The target is the gliding motility lipoprotein GldH from Bacteroidales, possibly a single domain of it.

Target sequence (residues named without a prefix): MKIRSKVLLLFFFGGLMCSCAKNNYEPSVQWFKFNCRNTQKSFNIDFSLRVSATYKDETLPVMLEILSPSGIRYRDTLKIPVRQQGGDGLTTVVRSGVWRDILWHYRKNVSFPLTGRWLFTIYYLEPGTKEGKIKEFKLKVQ

Starting antibody Fv (heavy chain H: and light chain L:, each numbered sequentially): VH: QVQLKQSGPGLVQPGGSLSITCTVSGFSLSDNVMHWVRQSPGKGLEWLGVIYILGQTAYNTPFTSRLSINKDNSKSQVFFKMNSLQSNDTAIYYCARLVYSPGEKDGYWGQGTLVTVSA VL: DIQMTQSPVILSVSPGERVSFSCRASQSLFFFLHWYQQRTNGSPRLLIKYASILASGIPSRFSGSGSGTDFTLSINSVESEDIADYYCQQDQGNTLTFGAGTKLELK

In silico complex, binder last:
Amino acid sequence: MKIRSKVLLLFFFGGLMCSCAKNNYEPSVQWFKFNCRNTQKSFNIDFSLRVSATYKDETLPVMLEILSPSGIRYRDTLKIPVRQQGGDGLTTVVRSGVWRDILWHYRKNVSFPLTGRWLFTIYYLEPGTKEGKIKEFKLKVQ
Amino acid sequence: QVQLKQSGPGLVQPGGSLSITCTVSGFSLSDNVMHWVRQSPGKGLEWLGVIYILGQTAYNTPFTSRLSINKDNSKSQVFFKMNSLQSNDTAIYYCARLVYSPGEKDGYWGQGTLVTVSA
Amino acid sequence: DIQMTQSPVILSVSPGERVSFSCRASQSLFFFLHWYQQRTNGSPRLLIKYASILASGIPSRFSGSGSGTDFTLSINSVESEDIADYYCQQDQGNTLTFGAGTKLELK
Repeated sequence: MKIRSKVLLLFFFGGLMCSCAKNNYEPSVQWFKFNCRNTQKSFNIDFSLRVSATYKDETLPVMLEILSPSGIRYRDTLKIPVRQQGGDGLTTVVRSGVWRDILWHYRKNVSFPLTGRWLFTIYYLEPGTKEGKIKEFKLKVQ
Repeated sequence: QVQLKQSGPGLVQPGGSLSITCTVSGFSLSDNVMHWVRQSPGKGLEWLGVIYILGQTAYNTPFTSRLSINKDNSKSQVFFKMNSLQSNDTAIYYCARLVYSPGEKDGYWGQGTLVTVSA
Repeated sequence: DIQMTQSPVILSVSPGERVSFSCRASQSLFFFLHWYQQRTNGSPRLLIKYASILASGIPSRFSGSGSGTDFTLSINSVESEDIADYYCQQDQGNTLTFGAGTKLELK
């Protein structure tokens, strides 16, 4: 049986930063639910988060895991731009005091091949996330 | 309490077929993915395949032509069938609910079914 | 397939000693690695999931660490009931693979 995984296959070019330099981190996990009622409808997938102004890296590396209603898991390593606004219009960065507010347009006009509950899980890949530098992480499917 | 109970041991002739029933309790097959793994002295622990919540299957490449996994959610049963067994298929066969998320209880295995293939 | 290499093959220890088990992967798993204990005539028992998360009901003397390709399971004070085989398992790929195991035995 073929699964329509192409709709969920997330092209990620920043995976090269995933070389394994970190040995003693504790993974932090956040999850988001989306109930798909119509497989023909298109959605946008956006990330929003608040990052400390003292966070020095250009990106926040995360693992996105998508759990389908059938139980099939899809995983992708993402480098969320968190420092500079992108020239392509996909990233908005607004300084708010000691924080930067990030909106990242991850996917546009995607559909989900199964009705039912989709679970999105974010795993933080860097140690600094445990020190209160990342707040209000949200994933929206609209 | 989660339990995975497998049908008993088998003696199979070369070229014969193997059937194992895994009966689960304490959770629903309509909400959980189920795996099959075998263990032999020659190859250790070897993943065989999976049946997903909606009945789709995936099999490890060497077994694709001779393995069939099915289930009946209303009976809480998973059915494992393998054909064309040879002596190197002698192993303990397990059904398992493997690790699936950080926050849930998982990692449950059946008691295993010893399968011996001999002339 | 992702190959898993466990070392050493056998660990011989006295009760109360600290021991460590090594598992290496042929490609990055990030943290999608799990550890199992298997006692003689028993089924695999989950110890650690996602490299470092202690499974439900597992004593705190067990711990896991590592990410990427190099992972370690530790027992900080071995008890006689810990005599078993220990396996690592990855689920980063679509085909799940296991290490060949490390046997823990008493001196």

Nothing here is measured: all structures and binding effects are computational predictions.

What do H:Y100S and L:D91S do to the starting design? H:Tyr100, in CDR-H3, lies against Leu67, Gly71 and Arg73 and hydrogen-bonds to the latter two. L:Asp91, in CDR-L3, forms salt bridges with Arg73 and Arg75.

Result: The candidate ranks far worse, with no reliable binding pose. Serine supplies neither the ring's bulk nor the acid's charge, and either loss could matter.

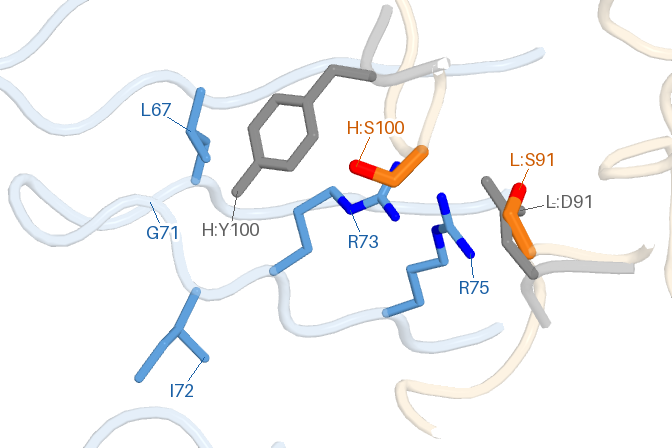
H:Y100S and L:D91S near Gly71, Arg73 and Arg75, with old side chains gray, new ones orange and target residues blue. These views use one predicted model apiece and draw its polar contacts as dashes; some don't hold up in repeat predictions, and the text doesn't count them.

How do L:F30Q and L:F32W fare in CDR-L1? Both phenylalanines touch Met63, and L:Phe32 also meets Arg75 and Tyr123.

Result: The ranking is essentially unchanged, so the parent (the best design so far) stays. L:Gln30 still touches Met63. L:Trp32 keeps Met63 and Arg75 but trades Tyr123 for a hydrogen bond to Glu65, while H:Pro102 reaches Thr121. Gains and losses may cancel.

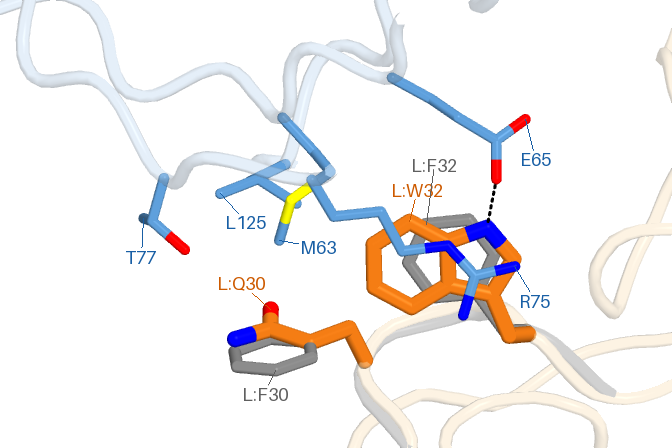
L:F30Q and L:F32W beside Met63, Glu65 and Arg75.

What about L:F31L with L:F32H? L:Phe31 rests on Pro27, Tyr123 and Leu125, next to L:Phe32 on Met63, Arg75 and Tyr123.

Result: This is a far poorer predicted binder, and its pose is uncertain. A smaller aliphatic group and a polar ring probably cover this largely hydrophobic patch less well.

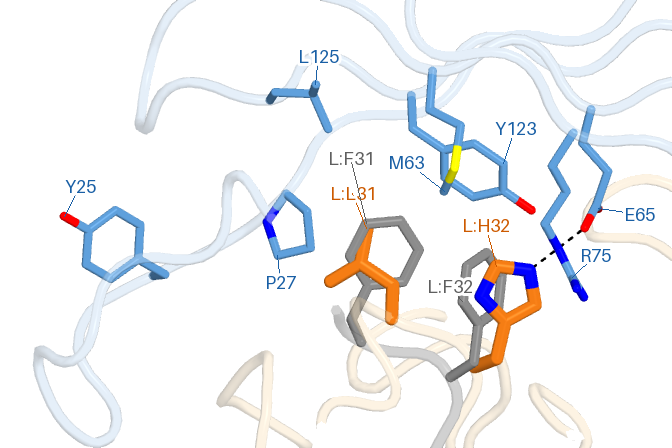
L:F31L and L:F32H with Pro27, Met63, Tyr123 and Leu125.

What follows from H:Y52P, H:I53D and H:Y100I? In CDR-H2, H:Tyr52 covers Gly71 and Ile72, and H:Ile53 touches Ser70 and pairs with it backbone to backbone. H:Tyr100 contacts Leu67, Gly71 and Arg73.

Result: The calculation disfavors the candidate and cannot place it with confidence. Two aromatic rings disappear, and proline may distort the loop that meets Ser70.

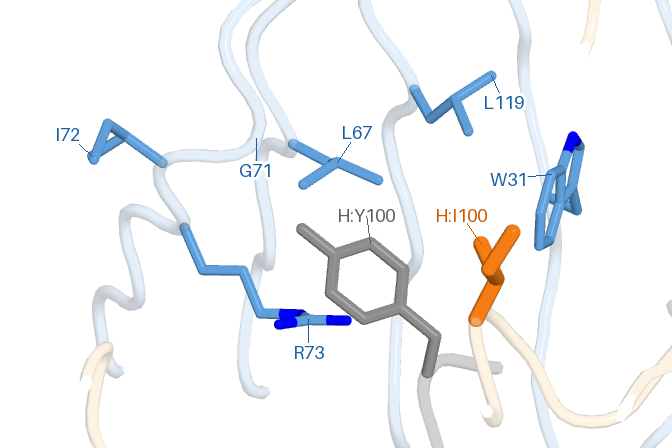
H:Y100I near Leu67, Gly71 and Arg73.

How does the Fv respond to H:Y52D, H:I53P and L:D91L? The heavy-chain pair contacts Ser70, Gly71 and Ile72, while L:Asp91 engages Arg73 and Arg75.

Result: It ranks far worse, without a dependable pose. Proline has no backbone NH to donate, leucine cannot form salt bridges, and aspartate lacks tyrosine's flat face. Any of these could contribute.

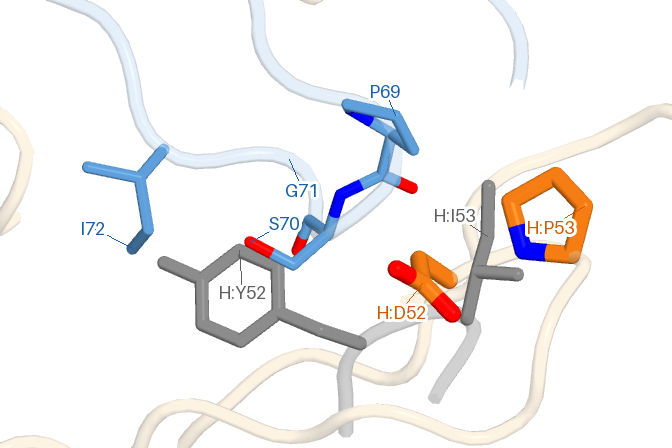
H:Y52D and H:I53P beside Ser70, Gly71 and Ile72.

What happens with H:Y100D and L:Q92L? H:Tyr100 sits against Leu67, Gly71 and Arg73, whereas L:Gln92 only grazes Arg75.

Result: The modelled interface improves, and this becomes the parent. The pose shifts, and L:Leu92 makes a backbone hydrogen bond to Arg75. H:Asp100 has no consistent contact, H:Pro102 leaves Val29, and L:Asp91 loses its salt bridge to Arg75. These contacts hardly explain the gain, though an added acid may suit the arginine-bearing surface. The tyrosine is dispensable in this combination.

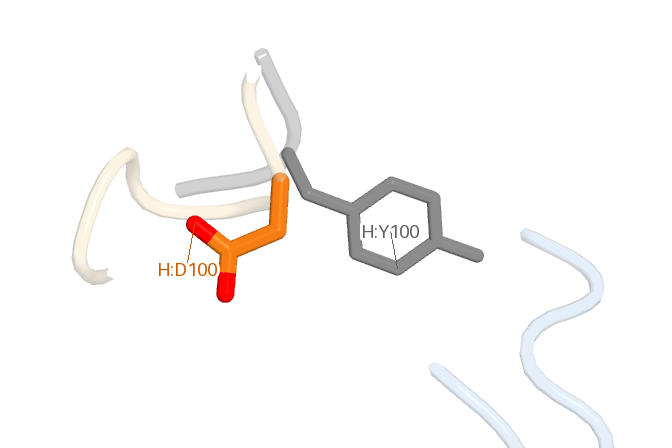
H:Y100D, with no target residue near enough to draw.

What is the effect of H:Y52N and L:F31L? H:Tyr52 covers Gly71 and Ile72, and L:Phe31 now touches Pro27 and Tyr123.

Result: The candidate is strongly disfavored, and no convincing pose emerges. Each chain gives up an aromatic contact. L:F31L again accompanies a large drop, but it has not been tested alone.

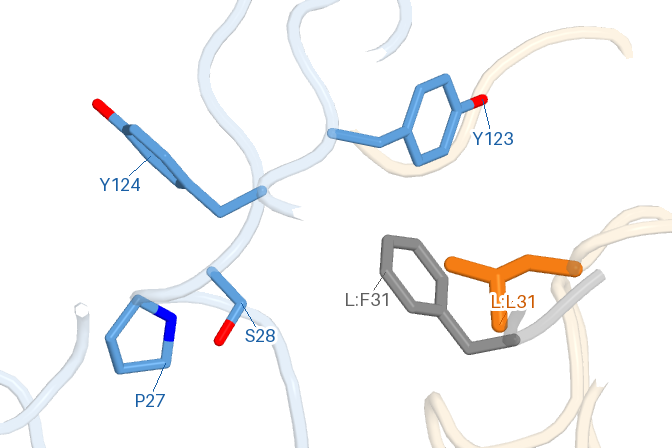
L:F31L near Pro27 and Tyr123.

What comes of H:V33F, H:G103A and L:F32P? H:Val33, in CDR-H1, touches Gly71, H:Gly103 has no regular contact, and L:Phe32 meets Met63, Arg75 and Tyr123.

Result: The ranking falls sharply, and the placement is unreliable. Phenylalanine may crowd the target's backbone at Gly71, while proline removes a well-connected ring and constrains CDR-L1.

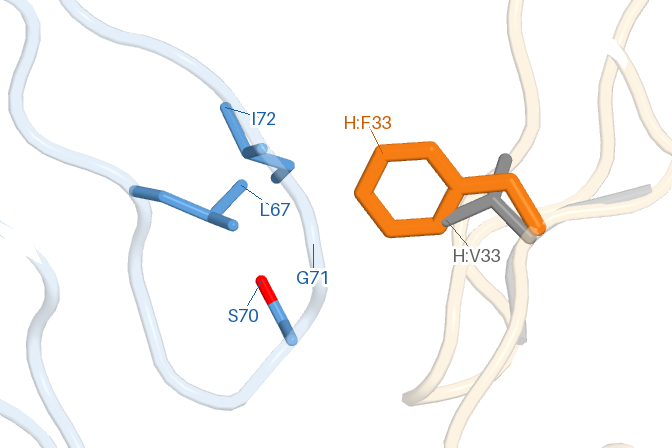
H:V33F beside Ser70, Gly71 and Ile72.

How do H:G103W and L:S52V compare with the parent? H:Gly103 makes no lasting contact, and L:Ser52, in CDR-L2, brushes Glu26 and Pro27.

Result: The calculation is indifferent, and the parent is retained. In a shifted pose, H:Trp103 lies on Val29, Trp31 and Thr121, and L:Val52 on Tyr25 and Pro27. H:Pro102 gains Tyr123, and the L:Asp91 salt bridge to Arg75 returns. The bulk apparently fits, but more contact brings no predicted benefit.

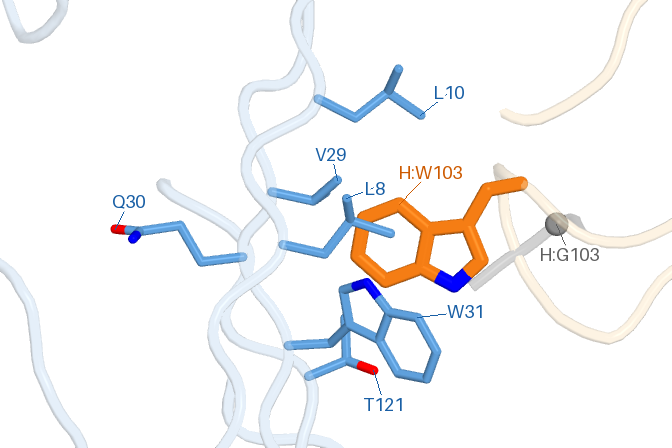
H:G103W with Val29, Trp31 and Thr121.

What about H:P102E, L:F30M and L:L92V? H:Pro102 rests on Trp31, L:Phe30 on Met63 and Leu125, and L:Leu92 bonds to Arg75 through its backbone.

Result: The Fv is a much poorer predicted binder, with no trustworthy pose. One possible cause is that glutamate loosens CDR-H3 and brings charge to a nonpolar contact, though the light-chain mutations may share the responsibility.

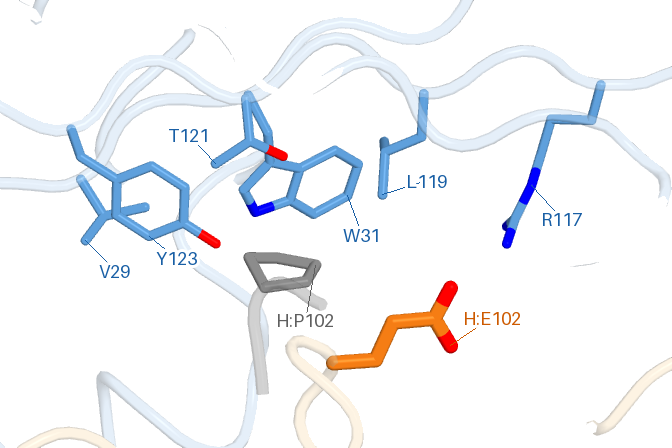
H:P102E near Val29, Trp31 and Tyr123.

What do H:L54S and H:S101E change? H:Leu54 touches Ser70 and Leu114, and H:Ser101 hydrogen-bonds to Glu65 and Arg73.

Result: The candidate ranks far worse, and its pose is in doubt. A small hydroxyl can serve both an acid and a base, whereas glutamate would probably repel Glu65. Shrinking H:Leu54 also removes hydrophobic surface.

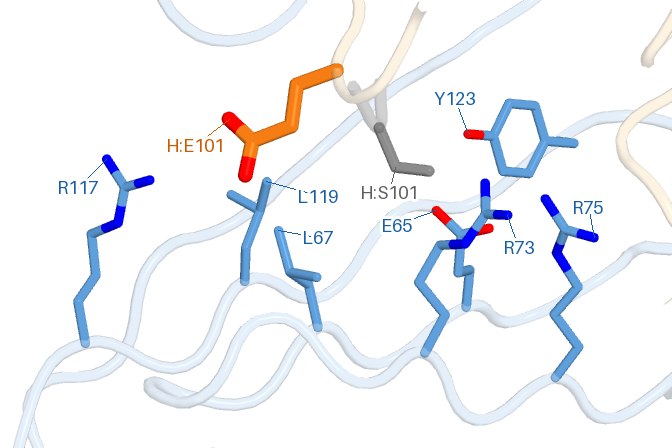
H:S101E near Glu65, Arg73 and Arg75.

How do H:I53M, H:E104D and H:D106T fare? H:Ile53 holds Ser70 by packing and a backbone bond, while neither CDR-H3 acid regularly touches the target.

Result: The modelled interface deteriorates. Yet in the shifted pose H:Met53 keeps both Ser70 interactions and adds Gly71, L:Phe31 regains Leu125, and L:Asp91 bridges to Arg75. The contacts do not explain the decline, which might reflect altered CDR-H3 shape or charge.

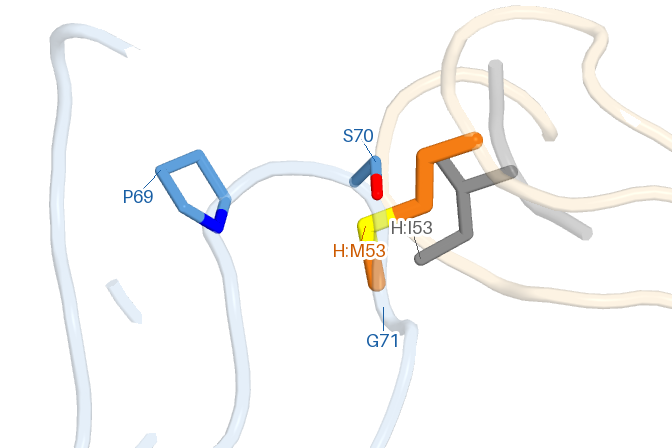
H:I53M beside Pro69, Ser70 and Gly71.

What follows from L:F30K and L:S52W? L:Phe30 covers Met63 and Leu125, and L:Ser52 skims Glu26 and Pro27.

Result: The calculation strongly disfavors the pair. The pose moves, L:Lys30 keeps Met63 but exchanges Leu125 for a hydrogen bond to Thr77, and L:Trp52 finds no stable contact. H:Pro102, L:Phe31 and L:Asp91 regain earlier contacts, to no avail. Since neutral glutamine was tolerated at L:30 in another pairing, positive charge near the target's arginines is one suspect, and the tryptophan's bulk is another.

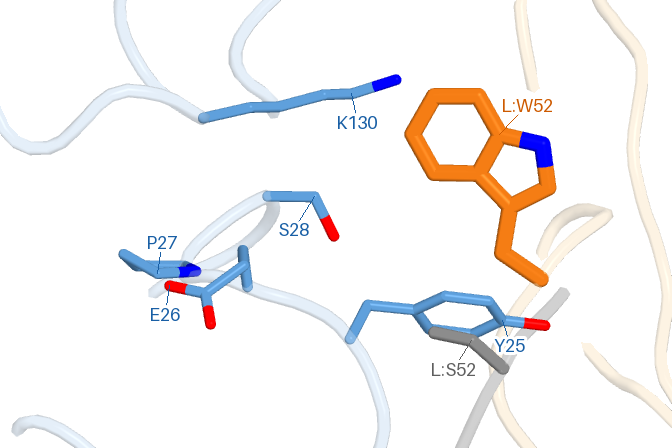
L:S52W near Tyr25, Glu26 and Pro27.

What happens with H:I53L and L:F30Y? H:Ile53 contacts Ser70, and L:Phe30 lies over Met63 and Leu125.

Result: The candidate is a better predicted binder and becomes the parent. H:Leu53 preserves the Ser70 interactions and adds Gly71, while L:Tyr30 keeps both of phenylalanine's partners. H:Leu54 loses Leu114, and L:Asp91 its salt bridge to Arg73. These conservative mutations may refine the fit, but the Gly71 contact is not a sufficient explanation, since methionine made it too.

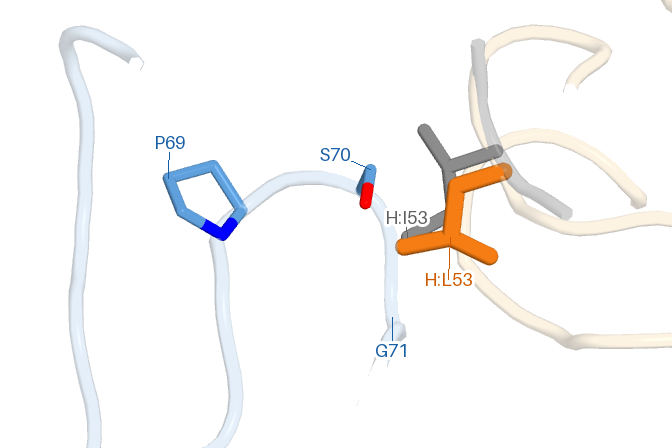
H:I53L beside Pro69, Ser70 and Gly71.

What is the effect of H:Y52H and H:L53N? H:Tyr52 covers Gly71 and Ile72, and H:Leu53 lies on Ser70 and Gly71.

Result: This version ranks far worse. H:His52 keeps tyrosine's partners, and H:Asn53 retains Ser70 and bonds to the Pro69 backbone but leaves Gly71. L:Asp91 bridges to both arginines, and L:Tyr50 takes up Tyr123 as L:Phe31 loses it. H:Ser101 also loses Glu65. The added polar bonds probably fail to repay the reduced hydrophobic cover.

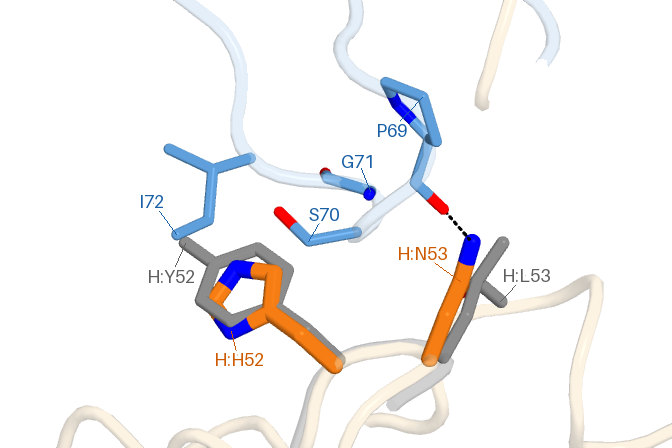
H:Y52H and H:L53N with Pro69, Ser70, Gly71 and Ile72.

What do H:V99I, L:I53T and L:G93E do? L:Ile53, in CDR-L2, touches Glu26, while H:Val99 and L:Gly93 have no consistent partners.

Result: The calculation favors the candidate, and all three mutations are kept. H:Ile99 and L:Thr53 make no steady contact, and L:Glu93 just reaches Arg73. L:Asp91 gains a salt bridge and a backbone hydrogen bond to Arg73, and H:Pro102 settles on Tyr123. The benefit may be indirect, through loop shape and extra negative charge near Arg73, and no single mutation can be credited.

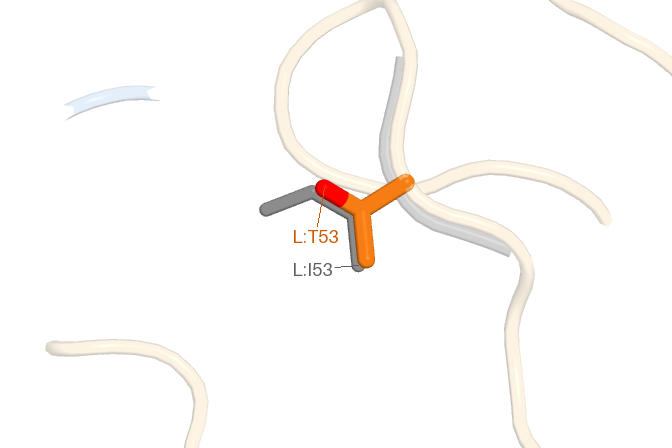
L:I53T, with no target residue close enough to show.

Which design is best overall? This last candidate ranks far better than the start and has a confidently predicted interface. It carries H:I53L, H:V99I, H:Y100D, L:F30Y, L:I53T, L:Q92L and L:G93E.

Final sequence: VH: QVQLKQSGPGLVQPGGSLSITCTVSGFSLSDNVMHWVRQSPGKGLEWLGVIYLLGQTAYNTPFTSRLSINKDNSKSQVFFKMNSLQSNDTAIYYCARLIDSPGEKDGYWGQGTLVTVSA VL: DIQMTQSPVILSVSPGERVSFSCRASQSLYFFLHWYQQRTNGSPRLLIKYASTLASGIPSRFSGSGSGTDFTLSINSVESEDIADYYCQQDLENTLTFGAGTKLELK

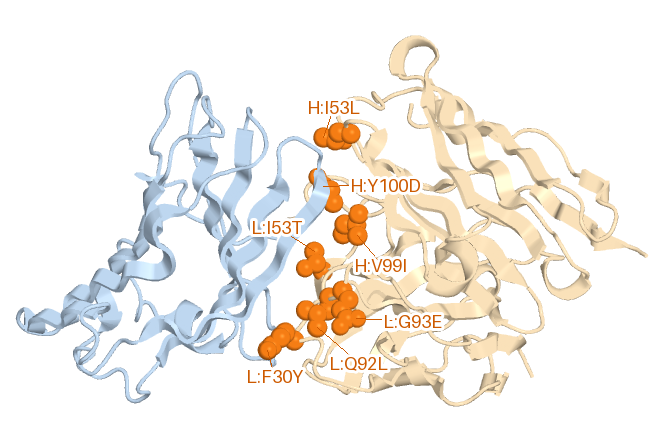
The final complex, with the target pale blue, the binder pale orange and mutated side chains as orange spheres.

What does GldH want from a binder? The predictions favor hydrophobic cover for the Ser70 to Ile72 stretch: compact H:Val33, aromatic H:Tyr52, and leucines at H:53 and H:54, with the backbone bond from H:53 to Ser70 intact. They also favor aromatic rings at L:30, L:31 and L:32 over Pro27, Met63, Tyr123 and Leu125, with H:Pro102 joining them on Tyr123.

Between these patches, the preferred chemistry is polar. Small, neutral H:Ser101 links Glu65 and Arg73, acidic L:Asp91 pairs with Arg73, L:Asn94 hydrogen-bonds to the same arginine, and the backbone of L:91 and L:92 holds Arg75.

The calculations argue against prolines at H:52, H:53 or L:32, smaller or more polar replacements for H:Tyr52 and L:Phe31, bulk at H:33, acids at H:101 or H:102, lysine at L:30, and removing the charge at L:91. Each warning is an inference from mutations made in combination. Additional contacts alone do not reliably make a better predicted binder.